# Side-chain changes in a minibinder against a Nitrospirota STAS domain-containing protein

The starting design was a helical minibinder of 92 residues, set against a largely helical face of a STAS domain-containing protein from Nitrospirota.

Target sequence, possibly one domain of the protein: MNNFSILSKTINGIVIFLPKGYVNDLGAENLEHACEEFLSKEMKKVVINFSEIQYINSIGASIFTGIVQKIAEHNGMLCFTNMKKVHSDVFEMLGITRHVKVFKEEKDAVNFLKESN

Starting binder sequence: EEEDEESSEEIIRRFFRYAERLLERLRRARRRGDDDLDEVADEISNDDYMGVLQYLAIRGDYEDAEYFARKIKNPRIRRYALGAIRWIKWLN

Computed backbone of the complex, before any changes:
């Protein structure tokens, strides 16, 4: 059974998403919608923490290109944290991480974003 | 077969080999005609099909990637496919 859920939290104007489970078309769409909701509220500093993601399929990866583009269009900042090497390598191959700062741990991304304007 | 922890390079290489095999099926079916192409495309899952399109786009075969993407029947999946191909094309 491939459950999917997203926990979100906010710290100092930064929204942190913790998606859990399978990032397929439905999971990635939910994440995209959550990002859009916070962007509409002018929360433009976004962290996606990959630590609870079990699997990302090809459709899920393709939807991430849209998420990156949407945040960039709002002049936002996007960080990824806690990525498995296979996910980071695939995302680099697809060009997704070319426009995203990648950190090993969530706290590093938060500290980076706190210092950014 | 017993699985050891695979490197990302090995996983990506297996993906490319699988995508290449599926692409050969699609290209053969295309040469036979639209009915054969539709039949083969219907046998391939949307996710595997997306993988083939990503493979084509990464190789720079954008015209073929867009051609096969337009054959996707689900308009939502088709939109994601075309978007991803254009994204990769823009980067290169």
């Amino acid at each position: 059974m491939n459950n999917f859920s997203i926990l979100s939290k906010t710290i100092n104007g930064i929204v942190i998403f913790l998606p859990k489970g399978y990032v397929n078309d439905l999971g990635a769409e939910n994440l995209e919608h959550a990002c859009e909701e916070f962007l509409s509220k002018e929360m433009k500093k976004v962290v996606i923490n990959f630590s609870e993601i079990q699997y990302i399929n090809s459709i899920g990866a393709s939807i991430f290109t849209g998420i990156v583009q949407k945040i960039a269009e709002h002049n936002g900042m996007l960080c990824f944290t806690n990525m498995k090497k296979v996910h980071s390598d695939v995302f680099e191959m697809l060009g997704i991480t070319r426009h995203v700062k990648v950190f090993k741990e969530e706290k590093d991304a938060v500290n980076f974003l706190k210092e950014s304007n | 077969e017993e699985e050891d922890e695979e490197s990302s390079e090995e996983i990506i290489r297996r993906f490319f080999r699988y995508a290449e095999r599926l692409l050969e099926r699609l290209r053969r079916a295309r040469r036979r005609g639209d009915d054969d192409l539709d039949e083969v495309a219907d046998e391939i899952s949307n996710d595997d099909y997306m993988g083939v399109l990503q493979y084509l786009a990464i190789r720079g075969d954008y015209e073929d990637a867009e051609y096969f993407a337009r054959k996707i029947k689900n308009p939502r999946i088709r939109r994601y496919a075309l978007g991803a191909i254009r994204w990769i094309k823009w980067l290169n």

All structures and binding outcomes were computed rather than measured, and may be mistaken.

Binder helix 1 lay along target Lys85, Val86, Asp89, Val90 and Met93. In helix 3, binder Asp47, Met50 and Gln54 gathered around target Asn57, Ser58, Ile59 and Ser62. Helix 5 ran from target Glu29, met by binder Arg76 and Tyr80, to the patch around target Val68 and His99, covered by binder Trp87. Each trial changed the best design so far, called the incumbent, and was compared with it.

## Trial 1: S8M+Y80R

Binder Ser8 had hydrogen-bonded to target Asp89, and binder Tyr80 to target Glu29. When S8M+Y80R was introduced, predicted binding declined sharply. The arginine formed a salt bridge with Glu29, but the methionine lost the bond to Asp89 and contact with target Lys85 and Val86. Binder Gln54 also lost its bond to target Ser62. These losses probably outweighed the new charge pair.

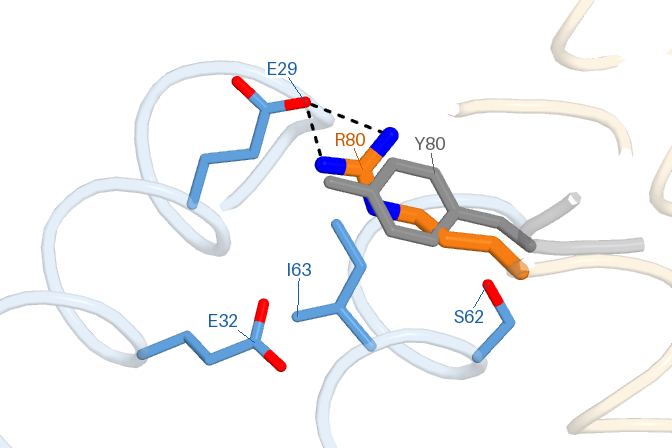
Y80R, with the old side chain in gray, the new in orange, and target Glu29, Glu32, Ser62 and Ile63 in blue. Throughout, dashed lines are the polar contacts of just the one model drawn; the text counts only contacts that most of the models share.

## Trial 2: F15H+I88W

Binder Phe15 and Ile88 had only grazed target Ser58 and Leu94, respectively. With F15H+I88W, the incumbent's predicted affinity was retained, and the pair was not adopted. The tryptophan rested on Leu94 and hydrogen-bonded to its backbone, a gain perhaps offset by binder Ala84 leaving target Ser62.

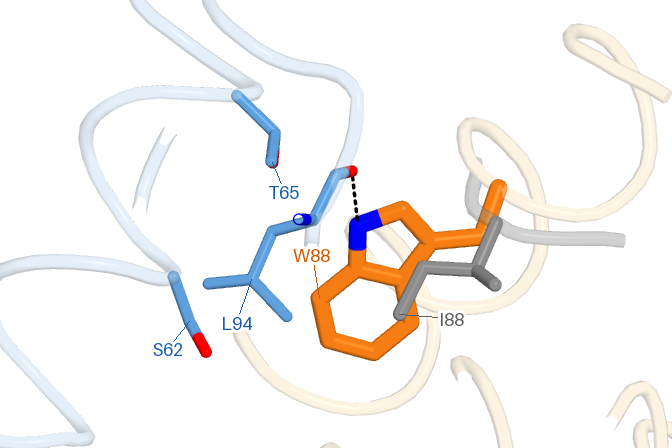
I88W with target Ser62, Thr65 and Leu94.

## Trial 3: M50I+I77G

Binder Met50 had lain across target Ser58, Ile59 and Ser62, and binder Ile77 had also touched Ile59. The binder bearing M50I+I77G was predicted to underperform the incumbent by a wide margin. It could not be placed reliably on the target. Thinner nonpolar cover for Ile59 and a helix loosened by glycine were possible causes.

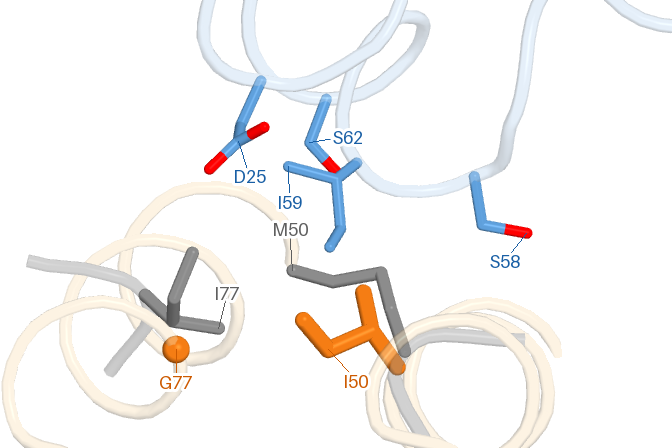
M50I+I77G with target Asp25, Ser58, Ile59 and Ser62.

## Trial 4: F15Y+R76M

Binder Phe15 had brushed target Ser58, while binder Arg76 had formed a salt bridge with target Glu29. For F15Y+R76M, computed binding was lower. The tyrosine reached target Val86 and Val90, and binder Arg14 paired with target Asp89, but the methionine scarcely met target Asp25 and Glu29. Removing a positive charge beside these acids probably cost more than helix 1 gained.

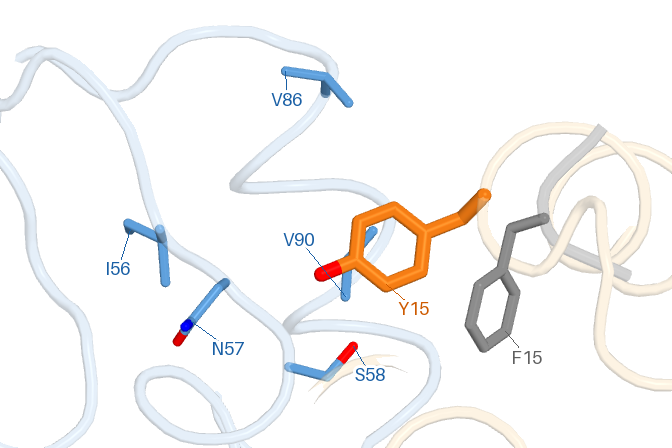
F15Y with target Ser58, Val86 and Val90.

## Trial 5: D47A+R76Y

Binder Asp47 had hydrogen-bonded to target Asn57 and the backbone of Ser58 and Ile59, and binder Arg76 had paired with target Glu29. D47A+R76Y on the binder sent modelled binding far below the incumbent's. Alanine offered only a backbone bond to Ser58. The new tyrosine and binder Tyr80 both bonded to target Glu32, while their positions lost their polar links to Glu29. Either disruption could have contributed.

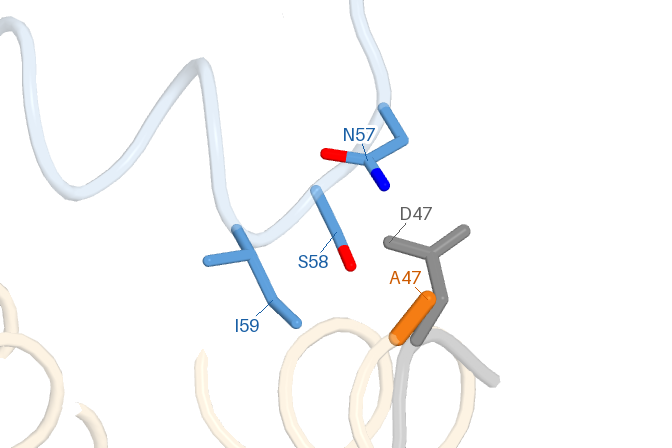
D47A with target Asn57, Ser58 and Ile59.

## Trial 6: D47Y+Q54I

Binder Asp47 had held target residues 57 to 59, and binder Gln54 had bonded to target Ser62 and the Ser58 backbone. When D47Y+Q54I entered the incumbent, predicted binding fell steeply. The tyrosine bonded to target Asp25 but gave up the bonds to target Asn57 and Ile59, and the isoleucine touched only target Leu94. A bulky ring seemed a poor substitute for a short hydrogen-bond acceptor.

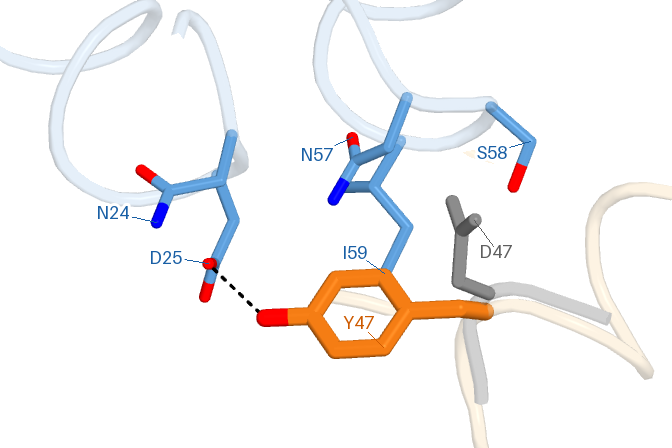
D47Y with target Asp25, Asn57, Ser58 and Ile59.

## Trial 7: M50R+I58V

Binder Met50 had covered target Ser58, Ile59 and Ser62, and binder Ile58 had met target Met93 and Leu94. With M50R+I58V, expected affinity was greatly diminished. No dependable arrangement of the complex emerged. Burying a charge at position 50 may have been costly, although the shorter valine could also have weakened the packing.

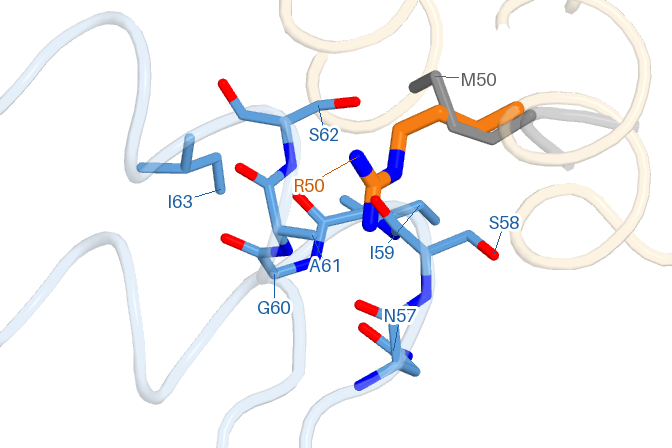
M50R, with the variant laid onto the earlier design's pose, beside target Ser58, Ile59 and Ser62.

## Trial 8: D47N+W87F

Binder Asp47 had bonded to target residues 57 to 59. Binder Trp87 had touched target Thr65, Val68, Gln69 and His99 and bonded to the Leu94 backbone. The binder bearing D47N+W87F outperformed the incumbent in the prediction and replaced it. Asparagine preserved the hydrogen bonds and added packing against target Ile59. Phenylalanine gave up the indole's bond but reached target Gly95 and Ile96. The smaller ring may have fitted better, though neither change was tested alone.

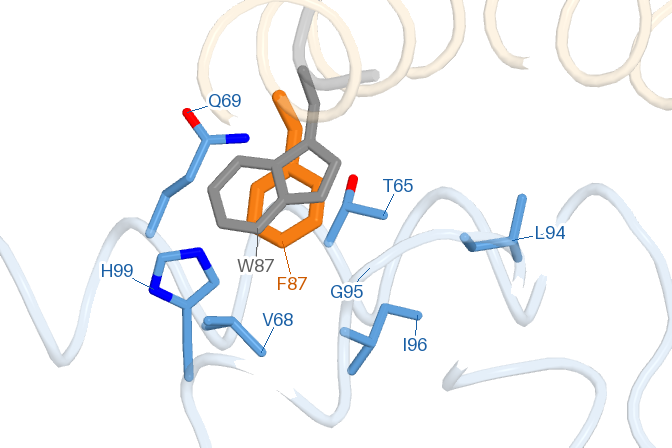
W87F with target Thr65, Val68, Gly95, Ile96 and His99.

## Trial 9: I77A+G83E

Binder Ile77 had leaned on target Ile59, and binder Gly83 had lain just within reach of target Thr65 and Gln69. For I77A+G83E, predicted binding was much lower. The binder's placement was too uncertain to assign contacts. As in trial 3, shortening Ile77 may have uncovered Ile59, but the added glutamate could equally have been responsible.

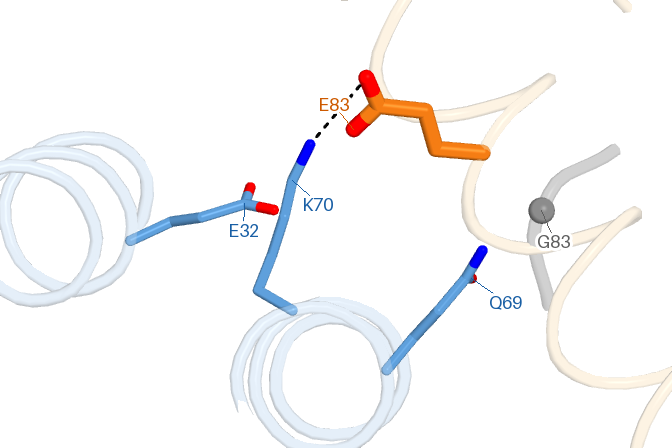
G83E with target Glu32, Gln69 and Lys70.

## Trial 10: S8L+G83Q

Binder Ser8 had touched target Val86 and bonded to Asp89, whereas binder Gly83 had made little contact. S8L+G83Q left computed binding flat, and the incumbent stood. The leucine skimmed target Met93 and the glutamine met target Gly66. Binder Ile11 moved from Val86 to Met93 and binder Phe15 reached target Val90, suggesting that helix 1 found compensating contacts.

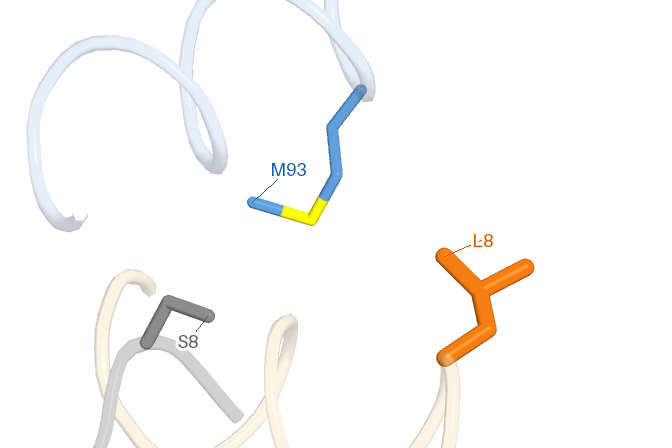
S8L beside target Met93, with the old binder laid onto the new pose.

## Trial 11: F87H+W90V

Binder Phe87 had occupied the patch around target Val68 and Ile96, and binder Trp90 had rested on target His99. When F87H+W90V was introduced, modelled binding declined heavily. The histidine kept target Thr65 and bonded to the Gly95 backbone but lost the remaining packing, and the valine made no lasting contact. The patch appeared to prefer nonpolar aromatic cover.

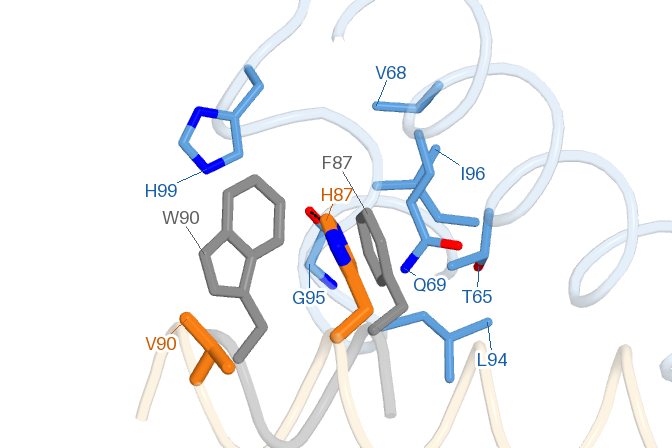
F87H+W90V with target Thr65, Val68, Gly95, Ile96 and His99.

## Trial 12: S8Y+I12N

Binder Ser8 had bonded to target Asp89, and binder Ile12 had lain against target Asp89 and Val90. With S8Y+I12N, predicted affinity was diminished. The tyrosine touched Asp89 without a hydrogen bond, and the asparagine met only target Met93. Reduced cover of target Val86 and Val90 was a plausible cause.

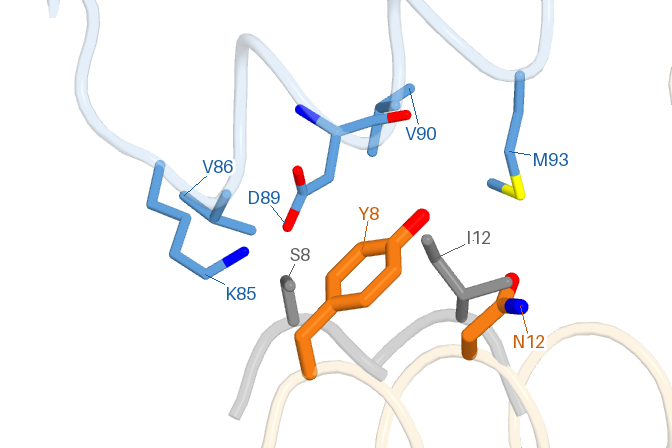
S8Y+I12N with target Val86, Asp89, Val90 and Met93.

## Trial 13: S8L+N47L

Binder Ser8 had bonded to target Asp89, and binder Asn47 to target residues 57 to 59. The binder bearing S8L+N47L was computed to fall far short of the incumbent, and its position on the target was unresolved. Because S8L had been tolerated in trial 10, albeit with another partner, suspicion fell on binder Leu47, whose side chain could form no hydrogen bonds.

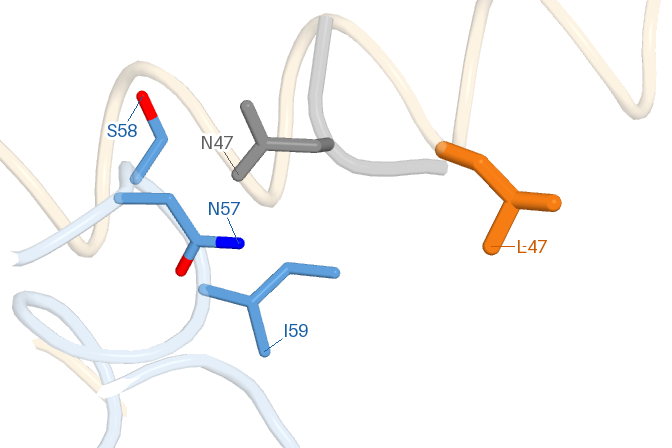
N47L, with the variant laid onto the earlier design's pose, beside target Asn57, Ser58 and Ile59.

## Trial 14: N47D+A84M

Binder Asn47 had engaged target Asn57, Ser58 and Ile59, and binder Ala84 had touched target Ser62. For N47D+A84M, predicted binding was higher, and this variant became the incumbent. The restored aspartate kept the same partners, and the methionine still met Ser62. It may have filled the space more fully, but the contacts did not explain the gain or assign it to either change.

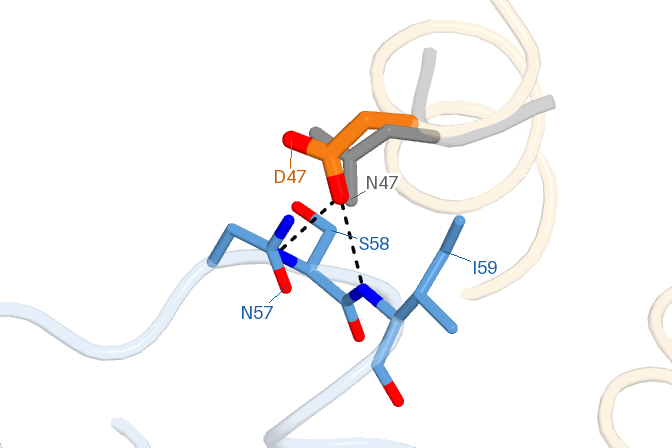
N47D with target Asn57, Ser58 and Ile59.

## Trial 15: Q54I+P75K

Binder Gln54 had bonded to target Ser58 and Ser62, while binder Pro75 had no persistent target contact. Q54I+P75K kept modelled binding level with the incumbent's and was not carried forward. The isoleucine lost the bonds but still lay against target Ser58 and Leu94, and the lysine found no partner. Those bonds thus seemed dispensable, which pointed to D47Y as the likelier liability in trial 6.

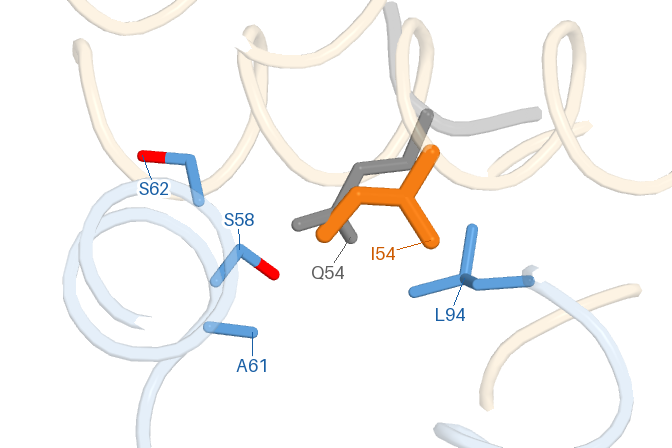
Q54I with target Ser58, Ala61, Ser62 and Leu94.

## Trial 16: V40A+Y80H

Binder Val40, in helix 2, had lain outside the interface, and binder Tyr80 had bonded to target Glu29 and touched Ile63. When V40A+Y80H was introduced, predicted binding held steady and the incumbent remained. The alanine stayed clear of the target, while the histidine kept both interactions, probably because it too offered a ring with a hydrogen-bond donor.

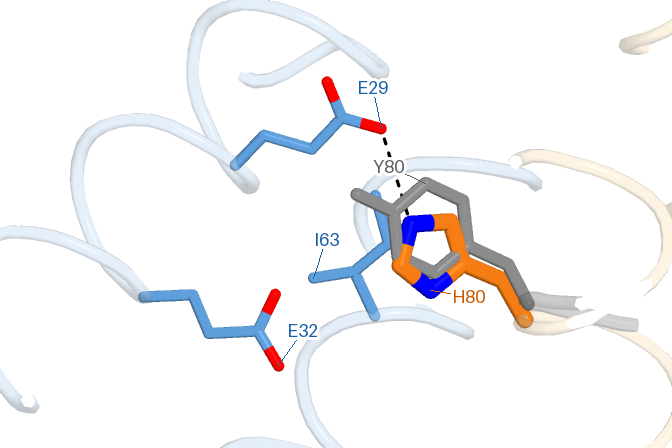
Y80H with target Glu29, Glu32 and Ile63.

## Trial 17: R76Y+G83A

Binder Arg76 had formed salt bridges with target Asp25 and Glu29, and binder Gly83 had grazed target Thr65. With R76Y+G83A, expected affinity was reduced. The tyrosine held no stable contact, the alanine hardly reached target Gln69, and binder Ile77 left target Ile59. As in trials 4 and 5, lost charge pairing was a likely contributor.

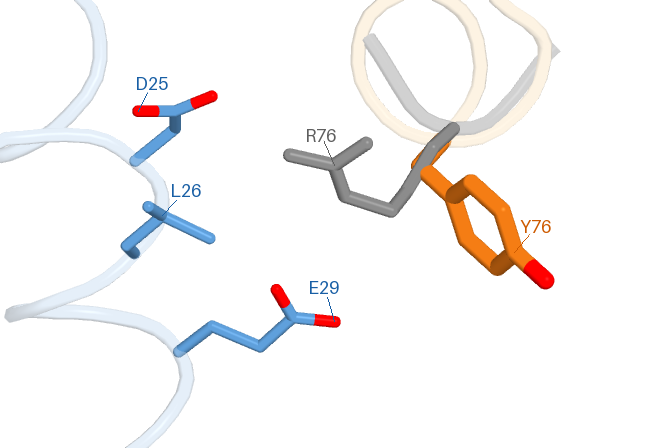
R76Y with target Asp25, Leu26 and Glu29.

## Trial 18: Q54Y+I88F

Binder Gln54 had bonded to target Ser58 and Ser62 and, like binder Ile88, had touched target Leu94. The binder bearing Q54Y+I88F was predicted to underperform the incumbent severely. Both rings met Leu94, and the tyrosine bonded to the backbone of target Ala61 and Ser62. However, binder Asp47 lost its bond to target Asn57, and binder Ser8 left target Lys85 and Val86. The added bulk may have unseated these other contacts.

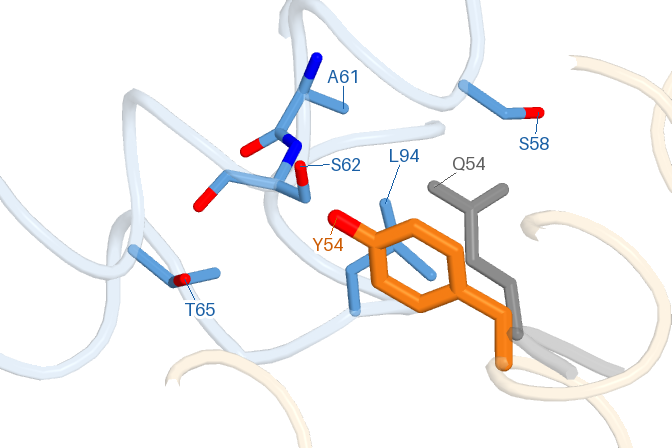
Q54Y with target Ser58, Ala61, Ser62 and Leu94.

## A84M+W87F and the preferences of the target

The best design overall came from trial 14. With binder position 47 restored, it differed from the start only by A84M+W87F. It was predicted to bind better than the start, through a confidently modelled interface.

Final binder sequence: EEEDEESSEEIIRRFFRYAERLLERLRRARRRGDDDLDEVADEISNDDYMGVLQYLAIRGDYEDAEYFARKIKNPRIRRYALGMIRFIKWLN

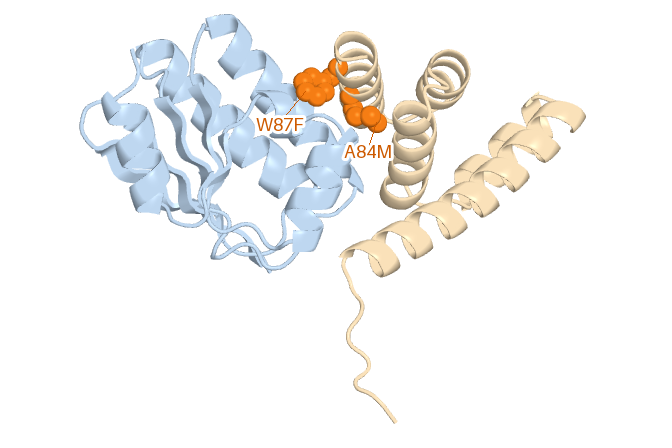
The final complex, with the target in pale blue, the binder in pale orange and the A84M+W87F side chains as orange spheres.

Because changes came in pairs, preferences at single positions remained inferences. In binder helix 3, the predictions favored a short hydrogen-bond acceptor, Asp or Asn, at position 47 against target residues 57 to 59. They favored keeping Met50 beside it and accepted either Gln or Ile at 54.

In binder helix 5, they favored Arg76 opposite target Asp25 and Glu29, Ile77 on target Ile59, and Tyr or His at 80 between target Glu29 and Ile63. The best combination placed binder Met84 over target Ser62 and binder Phe87 on the patch around target Val68 and Ile96. Helix 1 tolerated some rearrangement, apparently provided that nonpolar contact with the target surface around Val90 and Met93 survived.

The predictions disfavored variants that put nonpolar or bulky residues at binder position 47, replaced Met50, removed the charge at 76, shortened Ile77, made the ring at 87 more polar, or placed aromatic rings at both 54 and 88. New contacts elsewhere did not make up for these changes.